The target is a CsbD family protein, with the sequence: MNWDKIEGNWKQMKGDVKTRWGKLTDDQLDVIDGKREKLAGQLQESYGIGREEAEQQIKEFEDSSR

The starting antibody Fv, its heavy chain (HC) and light chain (LC) each numbered sequentially, is: VH: QVQLVESGAEVKKPGSSVKVSCKASGGTFDSSRSSWVRQAPGRGLEWMGRFSAYSGFTNYAQNFPGRVTITADKSTSTVYMELRSLTSDDTAVYYCARYYSSDDEEVWGQGTMVTVSS VL: AIRMTQSPSTLSASVGDRVTITCRASQTVNFFLAWYQQKPGKAPKLLIYDADTLESGVPSRFSGSGSGTEFTLTISSLQPDDFATYYCQQTSISRPPTFGQGTRLEIK

In silico complex, binder last:
């Protein structure tokens, strides 16, 4: 799965994103608006993790339907 | 290029357990995801569970409540599926499949026949 | 669990025909839908993932479409190598994957 499909279907994807990252709020998900860069930044802030770890988690999420 | 080799066929008695192995000839295990799918003779495919080597998470189908355990040995690129409390309804070919994200490649094992009979 | 229902269960067709197989989900699976081909005695082979994305090395006569609860696999011009059983599978991230019951495509 690539991020273009996730971004294009963000409204339907928010539930899966919130399930994977339970600390994210609905307001934060609306600000992210399907942008991969914004999700990575929010994960760093909400989980106290570095950029590399955030990117690795996002990549695993991208591939999780495979 | 990656090949998955499963352990050999087994004949089991009702009430026992079986553990099938799935070993890869290559690929990056830490960025892989392994699934187990079974198929009873003449029947369709049934997803059983998945292990992510990246996250360490497992997920199981709900129709095997408490009966399936999937484990892994990173040093040998091997994933195992154990099915407990066998009945004749568990007679099937058990396939492993693995997705390698770095190669964008899905590979399947040859299948392991498990026969449960008294 | 999300139930996947394929139709038809068996389809007879001739080489050169256009064939369509449908898959219906009991609840939305967004675009998370895969199609597999299986021949007797062999492991399944992935054809299509994410509803409409062709797996590398799969002939372009195969195509997928749909979203939500209704999906189709189309073979534009049936070849001898295409006689097999086809399965859809929902691959939702937050739900356990489930297969459809299969569609056997046989020579007319």
């Amino acid at each position: 799965m690539n991020w273009d499909k996730i971004e294009g279907n963000w409204k339907q994807m928010k539930g899966d994103v919130k399930t994977r990252w339970g600390k994210l709020t609905d307001d934060q998900l609306d600000v992210i608006d399907g942008k991969r860069e914004k999700l990575a930044g929010q994960l760093q802030e909400s989980y106290g993790i570095g950029r590399e770890e955030a990117e690795q988690q996002i990549k695993e999420f991208e591939d999780s339907s495979r | 290029q990656v090949q998955l080799v499963e352990s050999g066929a087994e004949v089991k008695k009702p009430g026992s357990s079986v553990k099938v192995s799935c070993k890869a000839s290559g690929g990056t295990f830490d960025s892989s995801r392994s699934s187990w799918v079974r198929q009873a003779p003449g029947r369709g495919l049934e997803w059983m569970g998945r292990f992510s080597a990246y996250s360490g998470f497992t997920n199981y189908a709900q129709n095997f409540p408490g009966r399936v355990t999937i484990t892994a040995d990173k040093s040998t690129s091997t994933v195992y599926m154990e099915l407990r409390s066998l009945t004749s309804d568990d007679t099937a070919v058990y396939y492993c499949a693995r997705y390698y994200s770095s190669d964008d490649e899905e590979v399947w094992g040859q299948g392991t026949m498990v026969t449960v009979s008294s | 669990a999300i139930r996947m229902t394929q139709s038809p269960s068996t389809l007879s067709a001739s080489v050169g025909d256009r064939v369509t197989i449908t898959c219906r989900a009991s609840q939305t699976v967004n675009f998370f839908l895969a199609w597999y081909q299986q021949k007797p005695g062999k492991a399944p082979k992935l054809l299509i993932y994410d509803a409409d994305t062709l797996e590398s090395g799969v002939p372009s006569r195969f195509s997928g479409s749909g979203s939500g609860t209704e999906f189709t696999l189309t073979i534009s011009s049936l070849q001898p190598d295409d006689f097999a059983t086809y399965y859809c599978q929902q691959t939702s991230i937050s739900r356990p994957p489930t297969f459809g019951q299969g569609t056997r495509l046989e020579i007319k």

Every structure here is a prediction, and every binding outcome is computed from those structures rather than measured.

The first candidate changes F to K at LC position 32, and predicted binding is greatly reduced. The phenylalanine lies against target M1, M13 and S65, whereas the lysine keeps only S65. The two methionines probably favor a nonpolar neighbor over a charged one. The starting design remains the running best.

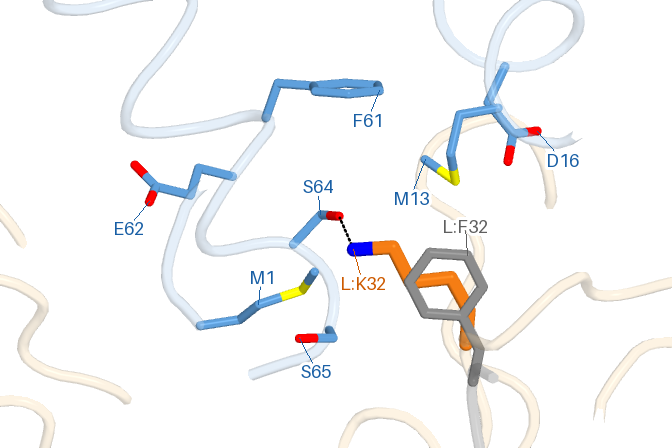
F to K at LC position 32, with the old side chain gray, the new one orange, and target residues including M1, M13 and S65 blue. Only one of the repeated predictions is pictured each time, with dashes for its possible hydrogen bonds; the text counts only contacts that most of the models share.

Changing F to S at LC position 31 also sharply reduces predicted binding. This ring spans target M1, K5, N9 and M13, a surface that a small polar serine is unlikely to cover. The candidate cannot be placed reliably on the target, so its own contacts are unknown.

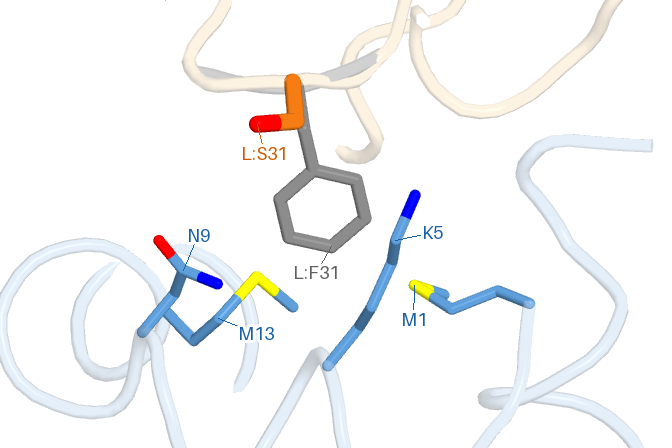
F to S at LC position 31, overlaid on the earlier pose beside target M1, K5, N9 and M13.

The next candidate pairs S to G at HC position 101 with D to I at HC position 104. Predicted binding is greatly reduced. HC position 101 only grazes the target either way, but isoleucine gives up the aspartate's salt bridge to target R66. LC E55 loses its bridge to that arginine too, while HC E106 gains one. Disturbed charge pairing or a more flexible loop could be responsible.

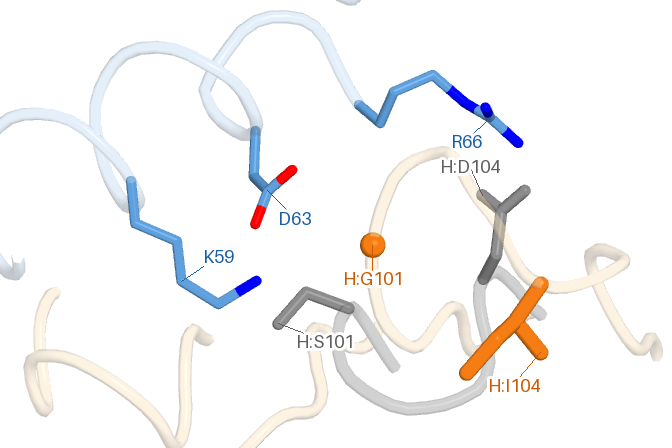
S to G at HC position 101 and D to I at HC position 104, near target K59, D63 and R66.

With Y to Q at HC position 54 and F to H at LC position 31, predicted binding is again much reduced. The glutamine loses the tyrosine's hydrogen bonds to the backbone of target Q56 and Q57. The more polar histidine meets only target Q12, leaving the methionines, and the pose shifts. This fits a need for a hydrophobic ring at LC position 31, though either change may contribute.

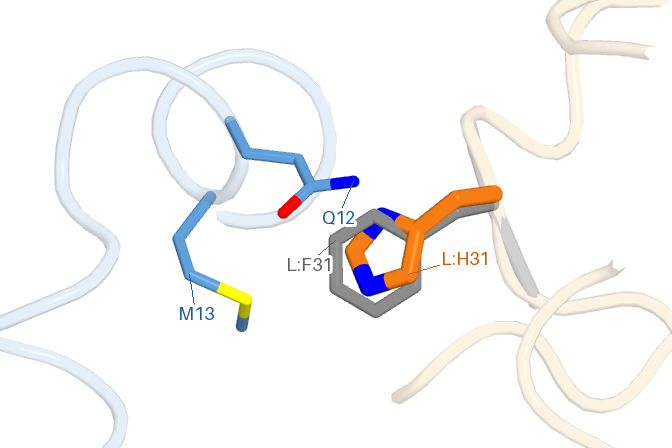
F to H at LC position 31 near target Q12 and M13, with the old binder overlaid on the new pose.

Combining F to L at LC position 32 with T to K at LC position 91 improves predicted binding. The leucine retains contact with target M1, and the lysine rests against target S65 as the threonine does. Elsewhere, HC S101 gains a hydrogen bond to target D63, and LC I93 reaches target D16. Leucine plausibly preserves the nonpolar character that lysine removes at LC position 32, but neither change can be credited alone. Both enter the running best.

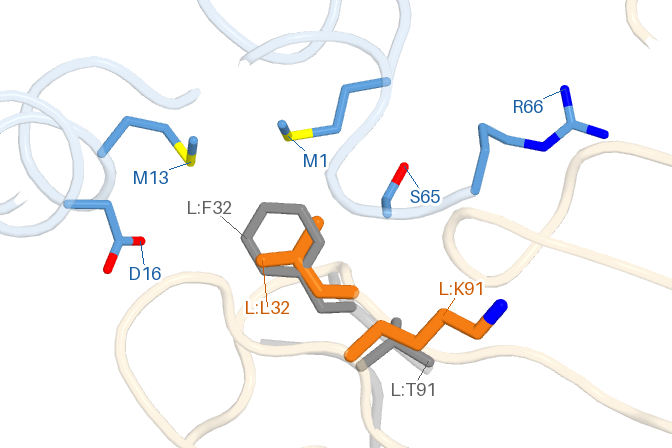
F to L at LC position 32 and T to K at LC position 91, with target M1, M13, S65 and R66.

After Y to T at HC position 54, predicted binding is essentially unchanged. Threonine stays against target E60 but loses the contact with target Q56 and a hydrogen bond to target D63, suggesting that these add little. The running best keeps its tyrosine.

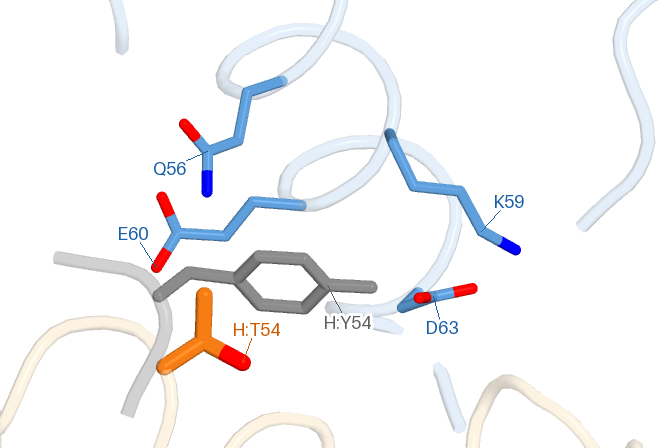
Y to T at HC position 54, beside target Q56, E60 and D63.

A change of P to R at LC position 97 improves predicted binding. Proline has no consistent contact with the target, while the long arginine donates hydrogen bonds to the backbone of target S64 and R66. Its positive charge may also suit the end of the target chain. Meanwhile, LC K91 moves from target S65 to R66, and LC S94 loses a hydrogen bond to target D16. The arginine is carried forward.

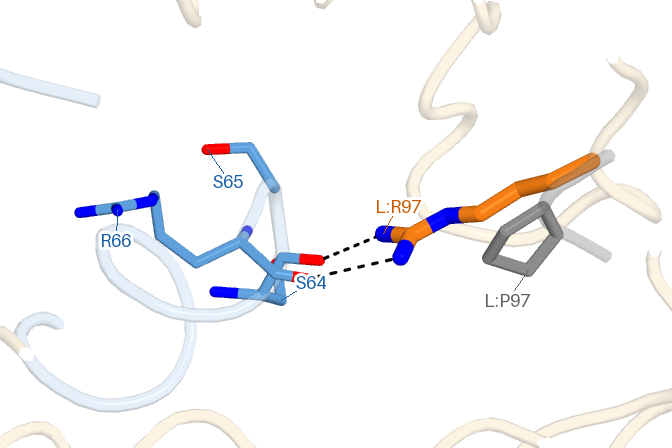
P to R at LC position 97, with target S64, S65 and R66.

When N to L at LC position 30 accompanies S to Y at LC position 94, predicted binding is improved. Leucine keeps the contact with target Q12 and adds the nonpolar M13. Where serine merely brushes target D16 and T19, tyrosine lies against both and against R20. LC D50 also gains a hydrogen bond to target S65. Broader coverage of the target helix is a likely explanation, and the pair joins the running best.

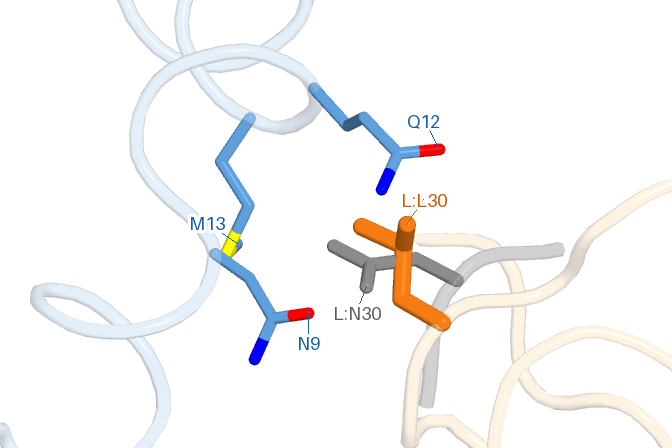
N to L at LC position 30, beside target N9, Q12 and M13.

Changing R to H at LC position 97 leaves predicted binding about the same. Histidine loses the hydrogen bonds to the backbone of target S64 and R66 and finds no lasting replacement. The contacts do not explain this tolerance, and the earlier gain may owe something to removing proline. Arginine stays.

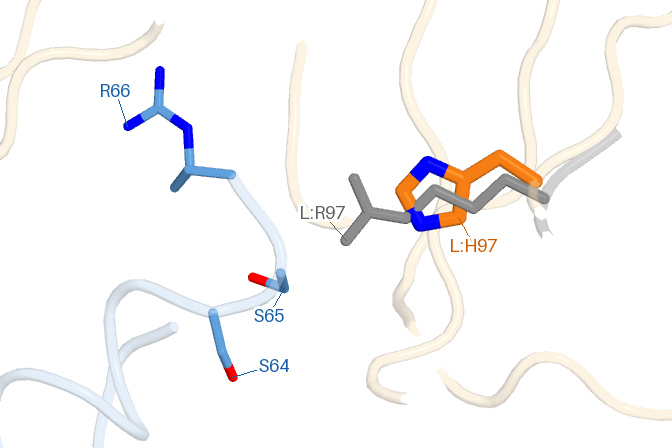
R to H at LC position 97, with target S64, S65 and R66.

Another candidate carries D to R at LC position 52 and K to Y at LC position 91, and its predicted binding is greatly reduced. The charge reversal removes a salt bridge to target K5. The tyrosine keeps contact with target R66 and adds a backbone hydrogen bond to target S65, but the pose shifts and HC R33 trades its bridge with target E60 for one with D63. The reversed charge, the bulky ring or both may be at fault.

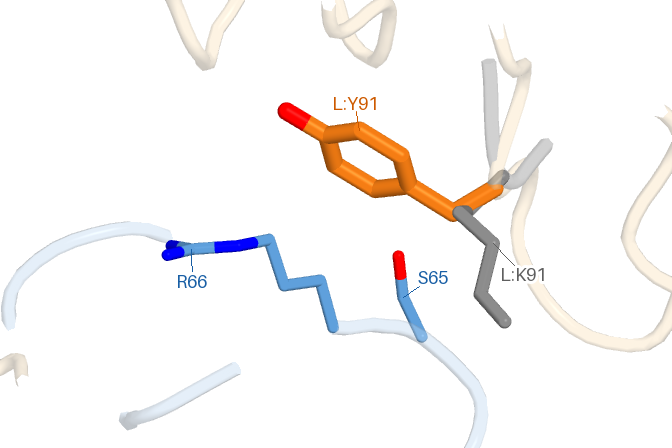
K to Y at LC position 91, beside target S65 and R66.

With E to R at LC position 55, predicted binding is effectively unchanged. A salt bridge to target R66 disappears, but HC Y99 gains a hydrogen bond to that residue, and HC D104 still offers a negative charge. Target R66 seems to have partners to spare. The change is not retained.

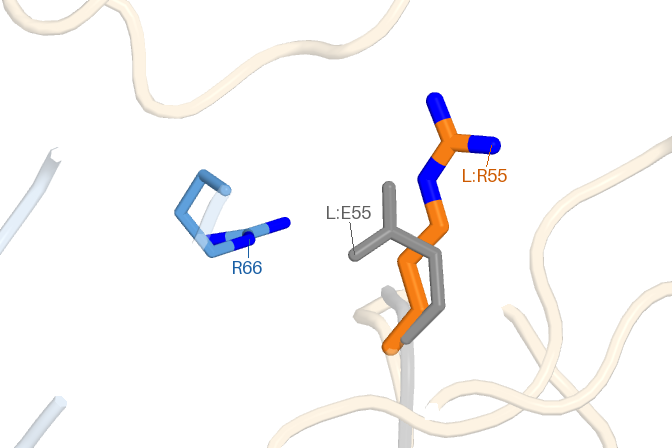
E to R at LC position 55, near target R66.

Together, L to F at LC position 30 and F to D at LC position 31 strongly reduce predicted binding. The original ring at LC position 31 covers target M1, K5, I6, N9 and M13, whereas aspartate engages only K5, forming a salt bridge. The new phenylalanine next door picks up target M1 and N9, yet neither this nor the bridge appears to compensate. HC contacts with target E60 and D63 are lost as well.

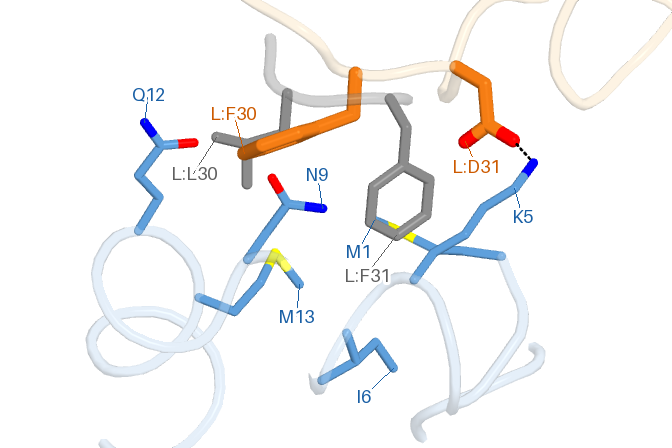
L to F at LC position 30 and F to D at LC position 31, with target M1, K5, N9 and M13.

The pairing of R to D at HC position 33 with I to Y at LC position 93 leaves predicted binding greatly reduced. Arginine forms a salt bridge with target E60 and a hydrogen bond to its backbone, while aspartate puts a like charge beside it. The tyrosine keeps target F61 but exchanges M1 and D16 for R20 and S64. Repulsion and altered hydrophobic packing are both plausible causes.

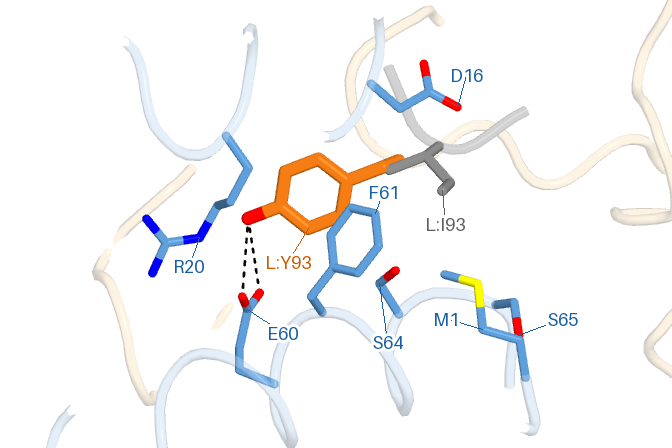
I to Y at LC position 93, among target M1, D16, R20, F61 and S64.

For T to S at LC position 28, predicted binding is about unchanged. Threonine only skims target Q12 and serine makes no regular contact, as might be expected at the rim of an interface. The running best stands.

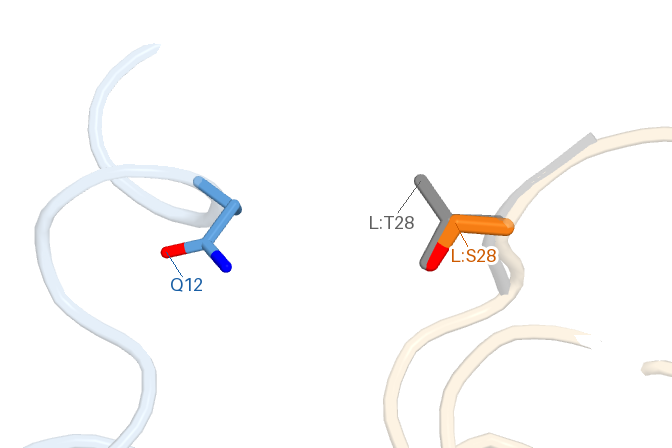
T to S at LC position 28, near target Q12.

Changing S to K at HC position 101 along with Y to E at LC position 94 reduces predicted binding. Lysine replaces a hydrogen bond to target D63 with a salt bridge, and glutamate bridges to target R20 while still touching D16 and T19. LC T53 loses its hydrogen bond to target K5. The new ion pairs may fail to repay the loss of the ring and the cost of stripping water from charged groups.

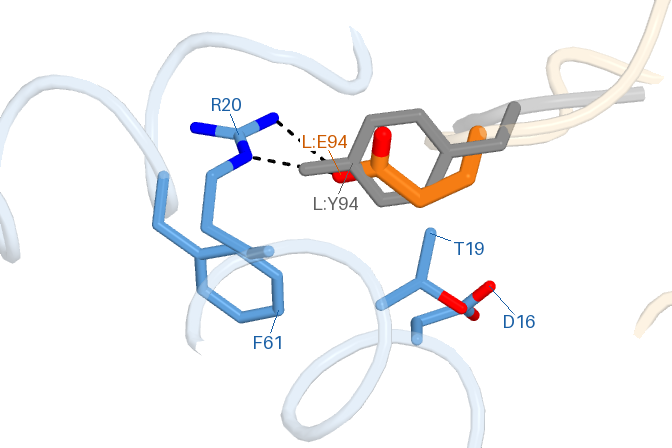
Y to E at LC position 94, with target D16, T19 and R20.

A candidate with Y to S at HC position 54 and Y to F at LC position 94 shows essentially unchanged predicted binding. Phenylalanine covers target D16, T19 and R20 just as tyrosine does, suggesting that the hydroxyl is dispensable. Serine has only a glancing contact with target E60, and HC S101 loses its hydrogen bond to target D63. Neither change is kept.

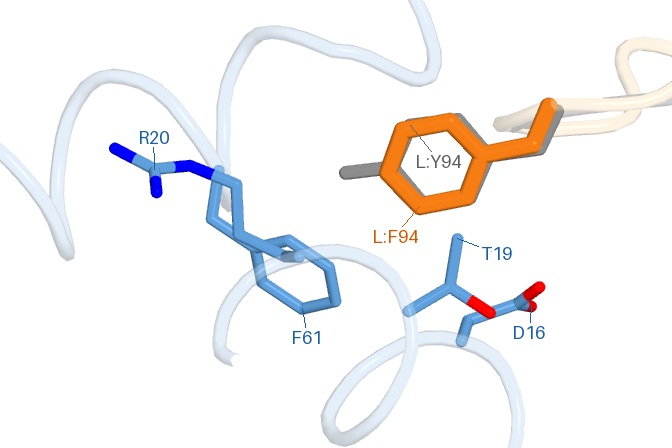
Y to F at LC position 94, with target D16, T19 and R20.

On changing D to E at HC position 104, predicted binding holds about steady. The longer glutamate loses the salt bridge to target R66 and just brushes target K59. That bridge therefore seems inessential in this design, although the negative charge may still matter. Aspartate is retained.

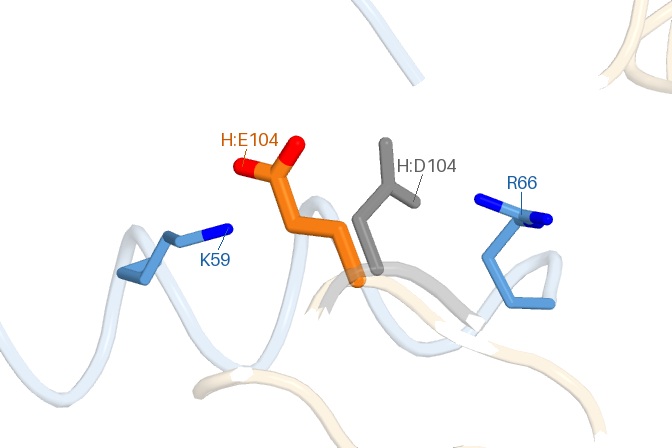
D to E at HC position 104, near target K59 and R66.

The best design overall carries LC L30, L32, K91, Y94 and R97 with the original HC, and its predicted binding is greatly improved over the start. Its sequence is: VH: QVQLVESGAEVKKPGSSVKVSCKASGGTFDSSRSSWVRQAPGRGLEWMGRFSAYSGFTNYAQNFPGRVTITADKSTSTVYMELRSLTSDDTAVYYCARYYSSDDEEVWGQGTMVTVSS VL: AIRMTQSPSTLSASVGDRVTITCRASQTVLFLLAWYQQKPGKAPKLLIYDADTLESGVPSRFSGSGSGTEFTLTISSLQPDDFATYYCQQKSIYRPRTFGQGTRLEIK

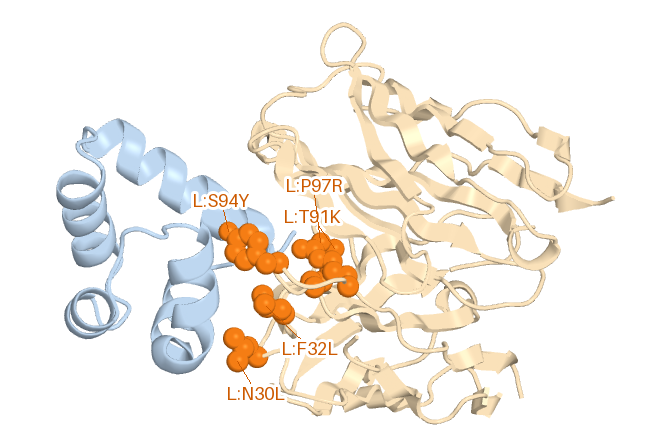
The final complex, with the target pale blue, the binder pale orange, and side chains that differ from the start as orange spheres.

For this target, the predictions favor nonpolar side chains around its M1 and M13. The clearest preference is for phenylalanine at LC position 31, flanked in the best design by leucines at LC positions 30 and 32. They also favor keeping LC I93 against target M1 and F61, with an aromatic ring at LC position 94 across target D16, T19 and R20. Complementary charges surround this packing, with HC R33 facing target E60 and LC D52 facing target K5. The evidence for those last four binder positions comes only from paired changes. Near the target's C terminus, arginine or histidine serves at LC position 97, and either salt bridge to target R66 can be spared on its own. HC position 54 and LC position 28 tolerate smaller polar residues.

The predictions argue against polar or charged replacements at LC position 31 and against lysine at LC position 32. More tentatively, they discourage like charges facing target E60 or K5, and giving up aromatic packing to gain a salt bridge.